# Designing an antibody Fv against the copper chaperone PCu(A)C

The target is the copper chaperone PCu(A)C from Luteimonas: MRRLLLCSALSLGILPAFAADRWEVQATLRHDGAVFANPSLVVRNGAPAVVEVSGEAGFRLELTVTDAPDGAVRVATQLQSVHGDAAPVLVTMPGDTAEVRIGALGMDLVVTPAMDRG

The starting Fv, numbered sequentially along each chain: VH: QVQLVQSGAEVKKPGASVKVSCRASGYNFSHYAISWVRQAPGQGLEWMGWISPKSGKTDYSQKLQGRVTMTTDTSTNTVYMELRTLQSDDTAVYYCARTIIIKFNGTITLEIDVWGQGTTVTVSS VL: DVVMTQSPLSLPVTLGQPASISCRSSQSLVNEAFGGSLNWFQQGPGQSPRRLIYKASNRASGVPDRFSGSGSGTDFTLKISRVEAEDVGVYYCMQGKQLPPTFGGGTKVEIK

Computed backbone of the complex, before any changes:
Amino acid sequence: MRRLLLCSALSLGILPAFAADRWEVQATLRHDGAVFANPSLVVRNGAPAVVEVSGEAGFRLELTVTDAPDGAVRVATQLQSVHGDAAPVLVTMPGDTAEVRIGALGMDLVVTPAMDRG
Amino acid sequence: QVQLVQSGAEVKKPGASVKVSCRASGYNFSHYAISWVRQAPGQGLEWMGWISPKSGKTDYSQKLQGRVTMTTDTSTNTVYMELRTLQSDDTAVYYCARTIIIKFNGTITLEIDVWGQGTTVTVSS
Amino acid sequence: DVVMTQSPLSLPVTLGQPASISCRSSQSLVNEAFGGSLNWFQQGPGQSPRRLIYKASNRASGVPDRFSGSGSGTDFTLKISRVEAEDVGVYYCMQGKQLPPTFGGGTKVEIK
């Protein structure tokens, strides 16, 4: 009885894997401290996603969110922009702001579990 | 200051062609696409197509495919829209509009942020 | 193509009173990169359109704070908290999520 309940919960794999199946990533991109873009992406865990925006604040951002130890997430990024290129890797807790500066470029990331959308 | 300045009004006969210009200023011409949108008298807005000055790529509405051609002249920051085989129901105000292209995993979406002043094209016998 | 339906078609309003315009799309406009792909434009009498709202709720530069956009999915609303004389004209929603971009039929706002 107890073993069957445990096997049912574990065989479904719902809580540890599917609770974080998709992520919302809110990014703030800066040049010399000034924000030039605020992309928001919904990505699948482990799958790369690419957004590309034209214009004077134009950029291409590729990112992949994967699980990291102790409930953290790892975000591997590749940014190409009119203000320069960077490829930081950040590790953060869901809901926390991760920040990085690379020369005049700045990147803030907030990663939260994504809810289903219609 | 971002501006899109269009050529003046035109009167055409059925079967003729019209070529409308749209000169961009106040921004980097290669960073944005230009859409063309028309509005018949007393009617709503109809998207005709767009051109990317950077790549020269175009996408035309299916209704106008084969009758419309869009080109650019990067030396003058100008987009041209030519509509051929004009009929009376092509009478409209023609707008150029600055367009932001957003690609997400191969899917293209767009936003329009700045409009030209419009060019009235009248097609009458 | 995505069909955009606006209501009402005509909206007479009293100066200083609120106004509300509805826009409904035939398909969800959720854009996973930037949220909703819904834009609002105003066209004053004899004028070209100008952008009011982009991405459903973001006010364009220079647009007064009496204008606000809301909604997601298929249902969107433009609100004017206190109508002023310069707010007359025709308001259009536009979806840019799927090519071809398509516009609503327009809502004519006029002072009664």

Every structure and change in binding described here is a prediction, not a measurement.

## Trial 1

What happens when heavy G26->Y and light S28->G are made together?

Predicted binding holds level, so the starting design remains the template. Heavy G26 in CDR-H1 only grazes target E56, and tyrosine finds no steady partner. Light position 28 in CDR-L1 has none before or after. Light A33 loses its backbone hydrogen bond with target S40, at no evident net cost.

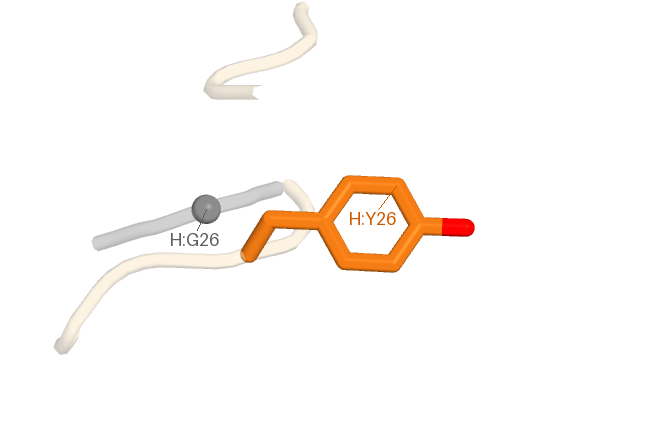
Heavy G26->Y, with the old side chain gray and the new one orange; target residues, blue in close-ups, are too distant to appear here. Each close-up shows one of several predicted models, with close polar atoms joined by dashes; the text follows the consensus of the predictions, so the two can differ.

## Trial 2

How does heavy F104->D, in CDR-H3, fare?

It underperforms in silico and is dropped. Phenylalanine rests against target L41, A49 and V51, whereas the aspartate variant cannot be placed reliably on the target. A small, charged side chain is probably a poor match for this hydrophobic patch.

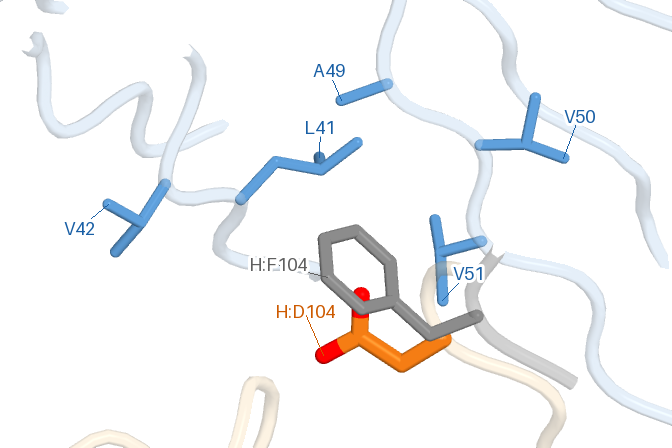
Heavy F104->D beside target L41, A49 and V51.

## Trial 3

What does heavy H31->R do in CDR-H1?

It brings a predicted gain and enters the template. Like histidine, arginine makes a backbone hydrogen bond with target G55 and lies against G55 and E56, but it also reaches target V82. A longer, positively charged side chain plausibly suits the neighbourhood of the acidic E56.

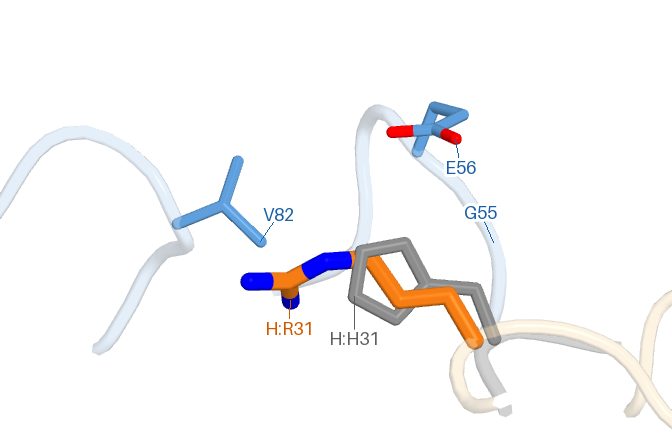
Heavy H31->R with target G55, E56 and V82.

## Trial 4

Does heavy K103->T, in CDR-H3, change the prediction?

Not appreciably, and lysine stays. Both residues hydrogen-bond to target E52 backbone to backbone, which requires no lysine side chain. Elsewhere, light F34 picks up contact with target F59 while heavy R31 lets go of target V82.

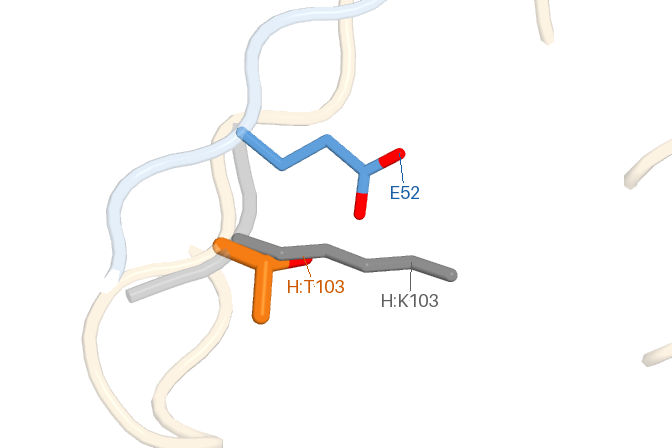
Heavy K103->T next to target E52.

## Trial 5

What follows from heavy T109->S in CDR-H3?

The variant outperforms the template in silico and replaces it. Neither residue touches the target steadily, and the backbone hydrogen bond between light A33 and target S40 disappears. The contacts do not explain why removing a methyl group helps.

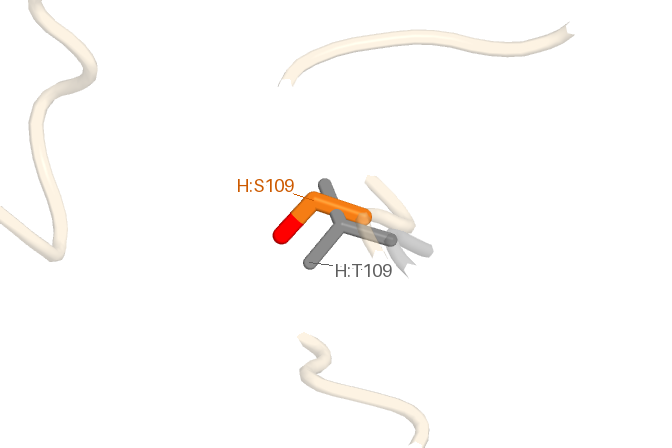
Heavy T109->S, with no target residue near enough to show.

## Trial 6

And the neighbouring replacement, heavy I108->P?

This is a predicted gain, and proline is carried forward. The position has no steady target contact either way, and heavy F104 loses its contact with target V51. Proline restricts the backbone and may favor a useful CDR-H3 shape, though the contacts themselves offer no explanation.

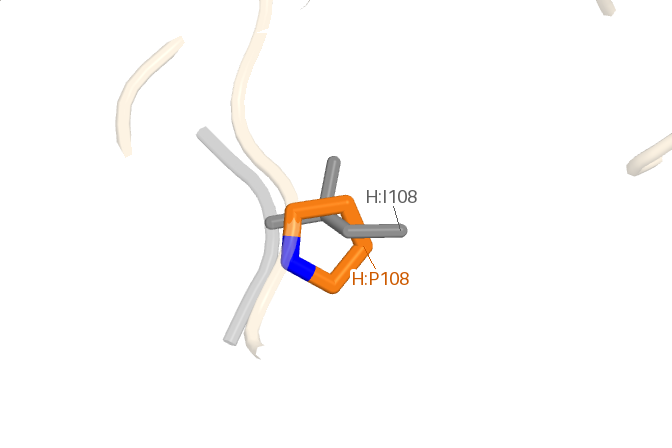
Heavy I108->P, with no target residue within drawing range.

## Trial 7

What comes of reversing a CDR-L1 charge with light E32->K?

The result is a tie in silico, so glutamate remains. Glutamate lies against target V42 and shares a backbone hydrogen bond with it. Lysine gives these up and brings a positive charge near target R22, while light F34 loses a backbone bond with target S40. These changes look unfavorable, leaving the tie unexplained.

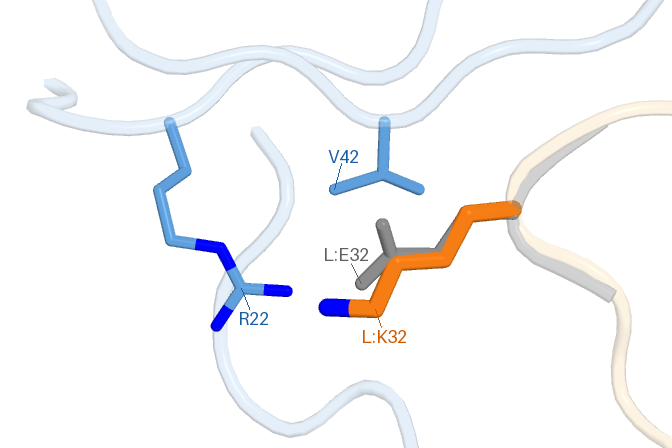
Light E32->K near target R22 and V42.

## Trial 8

How does the design respond to heavy N105->R in CDR-H3?

It suffers a large predicted loss, and the template stands. Asparagine hydrogen-bonds to the backbone of target V50 through both its main chain and its side chain. Arginine keeps only the main-chain bond. Heavy F104 also loses contact with target A49, and light F34 its bond with target S40. The long side chain probably fits badly where a compact amide can reach the target's backbone.

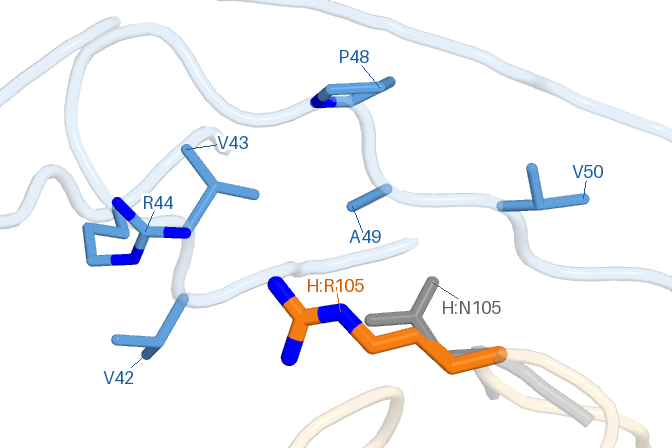
Heavy N105->R among target R44, P48, A49 and V50.

## Trial 9

What is the effect of pairing heavy I101->V with heavy K103->H?

The pair underperforms in silico, and neither is kept. Valine preserves the hydrogen bonds to target S54, and histidine the backbone bond with target E52. The contacts therefore do not account for the loss, and it cannot be assigned to either CDR-H3 replacement alone.

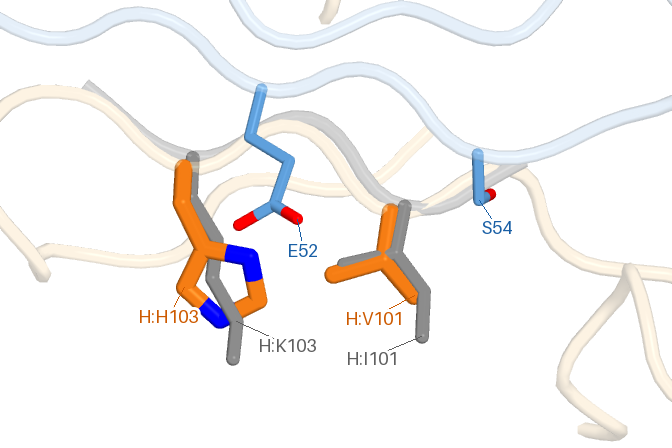
Heavy I101->V and K103->H alongside target E52 and S54.

## Trial 10

Where does heavy N105->S leave predicted binding?

It produces a predicted loss, milder than with arginine, so asparagine stays. Serine retains both the main-chain and side-chain hydrogen bonding to the backbone of target V50. Merely having those bonds seems insufficient, and asparagine's amide may offer better reach or geometry than a short hydroxyl.

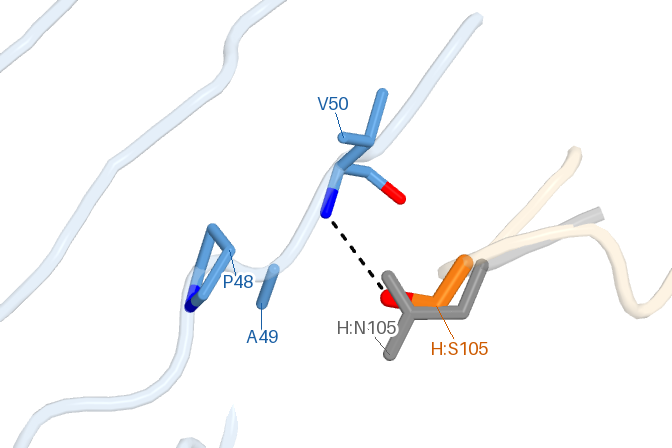
Heavy N105->S with target P48, A49 and V50.

## Trial 11

What if heavy I101->G is made on its own?

Glycine underperforms in silico and is set aside. The hydrogen bonds to target S54 use the binder's backbone and survive, so they do not explain the result. Isoleucine's branched bulk may help hold CDR-H3 in an extended shape, where glycine would allow more motion.

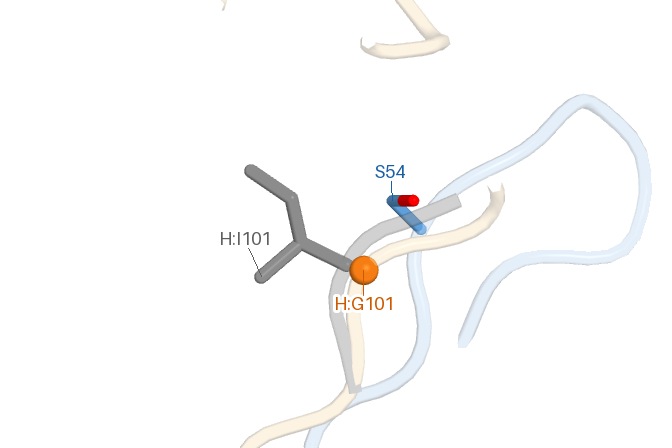
Heavy I101->G beside target S54.

## Trial 12

How does light F34->Q, in CDR-L1, compare with the template?

The two are about even in silico, and phenylalanine is retained. Its ring touches target N38, P39, V51, V53 and F59, while glutamine keeps only the backbone hydrogen bond with target S40. That so much packing can go suggests the ring contributes less than its contacts imply.

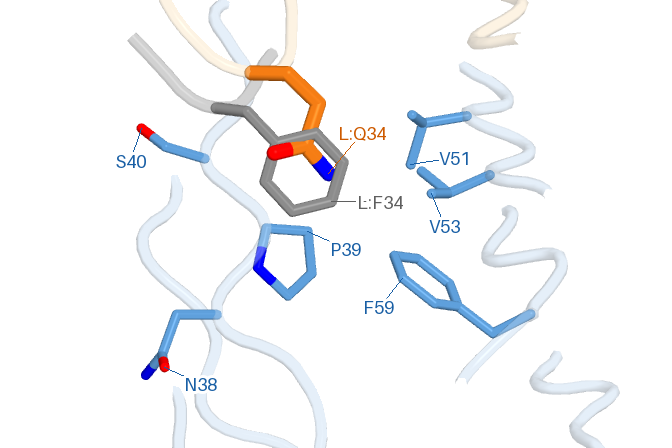
Light F34->Q with target N38, P39, S40, V51, V53 and F59.

## Trial 13

Does heavy R31->K make a difference?

Predicted binding is essentially unchanged, and arginine stays. Lysine reproduces the packing and backbone hydrogen bond at target G55, and heavy N28 gains contact with target E56. The tie fits the idea that a long, positive side chain matters more here than arginine in particular.

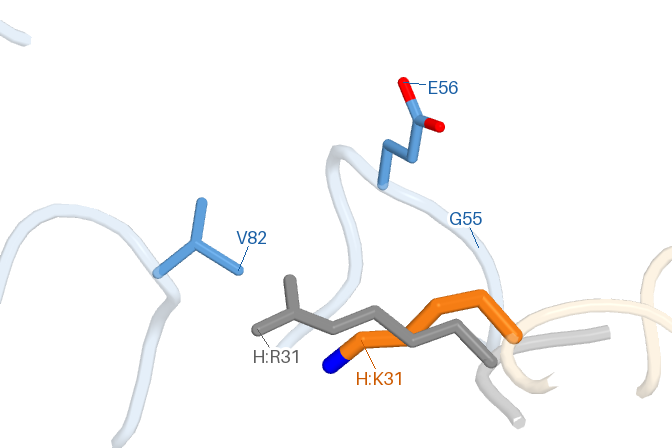
Heavy R31->K near target G55, E56 and V82.

## Trial 14

What results from light A33->H in CDR-L1?

There is neither a predicted gain nor a loss, so the template keeps alanine. In the current template, alanine has a backbone hydrogen bond with target S40 and touches target V51. Histidine merely brushes target S40 and L41, which suggests that alanine's contacts are dispensable.

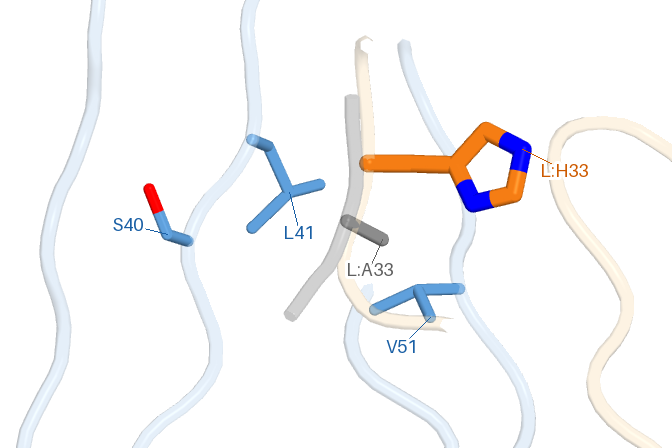
Light A33->H beside target S40, L41 and V51.

## Trial 15

How do heavy Y27->N and light E32->I fare together?

They underperform by a wide margin in silico and are discarded. Heavy Y27 only skims target E56, asparagine makes no steady contact, and neighbouring heavy N28 loses its backbone hydrogen bond to E56. Light I32 rests against target L41 and V42 but lacks glutamate's backbone bond with V42. The tyrosine may support the shape of CDR-H1, although this pairing cannot show which replacement is responsible.

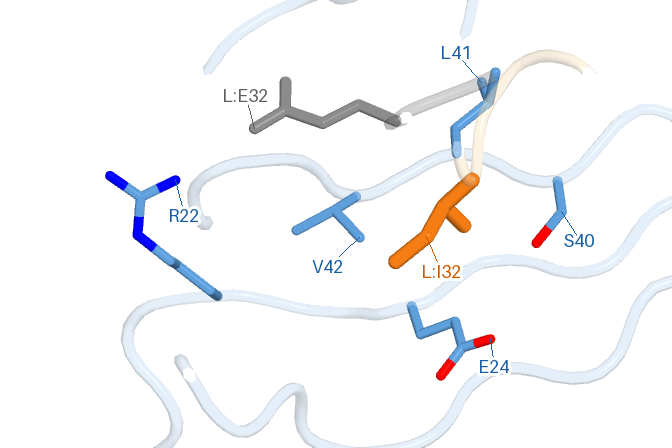
Light E32->I with target R22, L41 and V42.

## Trial 16

What about heavy N28->T combined with light F34->Y?

The combination yields a predicted gain and becomes the template. Threonine keeps the backbone hydrogen bond to target E56 and adds one from its hydroxyl, while heavy R31 forms a salt bridge with the same glutamate.

Light Y34 still touches target N38, P39 and V53, but gives up V51, F59 and the backbone bond with S40. Light K55 in CDR-L2 gains a hydrogen bond to target N38. The richer polar network around target E56 is a plausible cause, but neither replacement is tested alone.

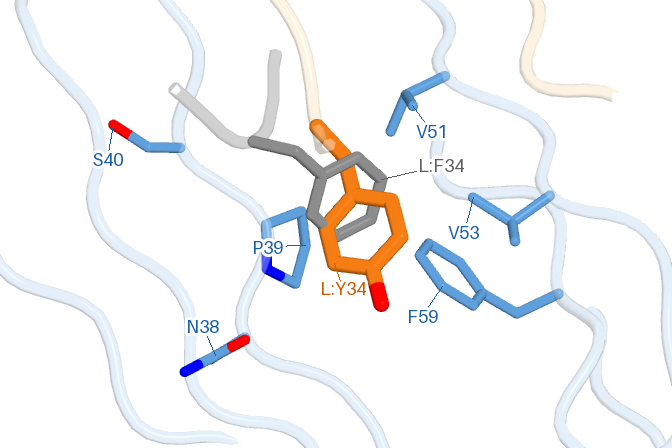
Light F34->Y among target N38, P39, S40, V51, V53 and F59.

## Trial 17

What does heavy K103->Y do?

It gives a predicted loss, and lysine is kept. The backbone hydrogen bond with target E52 persists, so the contacts show no cause. Since threonine is tolerated here, aromatic bulk is a likelier problem than the missing positive charge.

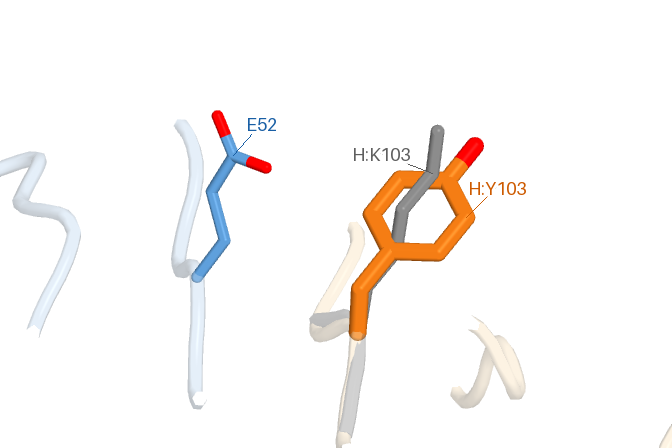
Heavy K103->Y next to target E52.

## The resulting design

The best design is the template from trial 16, which far outperforms the start in silico and has a confidently modelled interface. It carries heavy N28->T, H31->R, I108->P and T109->S, together with light F34->Y.

Its sequence is: VH: QVQLVQSGAEVKKPGASVKVSCRASGYTFSRYAISWVRQAPGQGLEWMGWISPKSGKTDYSQKLQGRVTMTTDTSTNTVYMELRTLQSDDTAVYYCARTIIIKFNGTPSLEIDVWGQGTTVTVSS VL: DVVMTQSPLSLPVTLGQPASISCRSSQSLVNEAYGGSLNWFQQGPGQSPRRLIYKASNRASGVPDRFSGSGSGTDFTLKISRVEAEDVGVYYCMQGKQLPPTFGGGTKVEIK

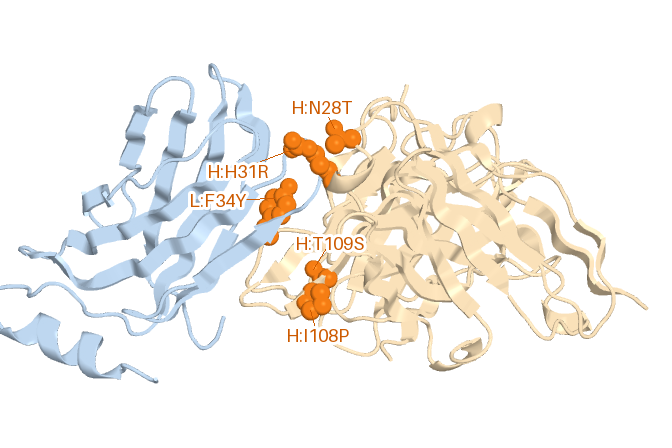
The whole final complex, with the target pale blue, the binder pale orange and the side chains that differ from the start as orange spheres.

## What this target wants from a binder

The predictions favor a CDR-H3 that pairs backbone to backbone with the target, joining heavy 101, 103 and 105 to target S54, E52 and V50. Side chains matter even when those bonds survive. Isoleucine is preferred to glycine at heavy 101, lysine or threonine to tyrosine at 103, and asparagine to serine and especially arginine at 105. In between, heavy I102 and F104 cover hydrophobic target residues V53, L41 and A49. Proline at heavy 108 and serine at 109 help without steady contact.

Around target G55 and E56, the predictions favor arginine or lysine at heavy 31, beside the aromatic heavy Y32. A hydroxyl-bearing threonine at heavy 28 is favored in combination with light Y34. Light positions 32 to 34 are more forgiving, each tolerating a single replacement that removes contacts.

For predicted binding, the changes to avoid are aspartate at heavy 104, a long charged side chain at heavy 105, glycine at heavy 101 and a large ring at heavy 103, along with the pairings of heavy I101->V with K103->H and of heavy Y27->N with light E32->I.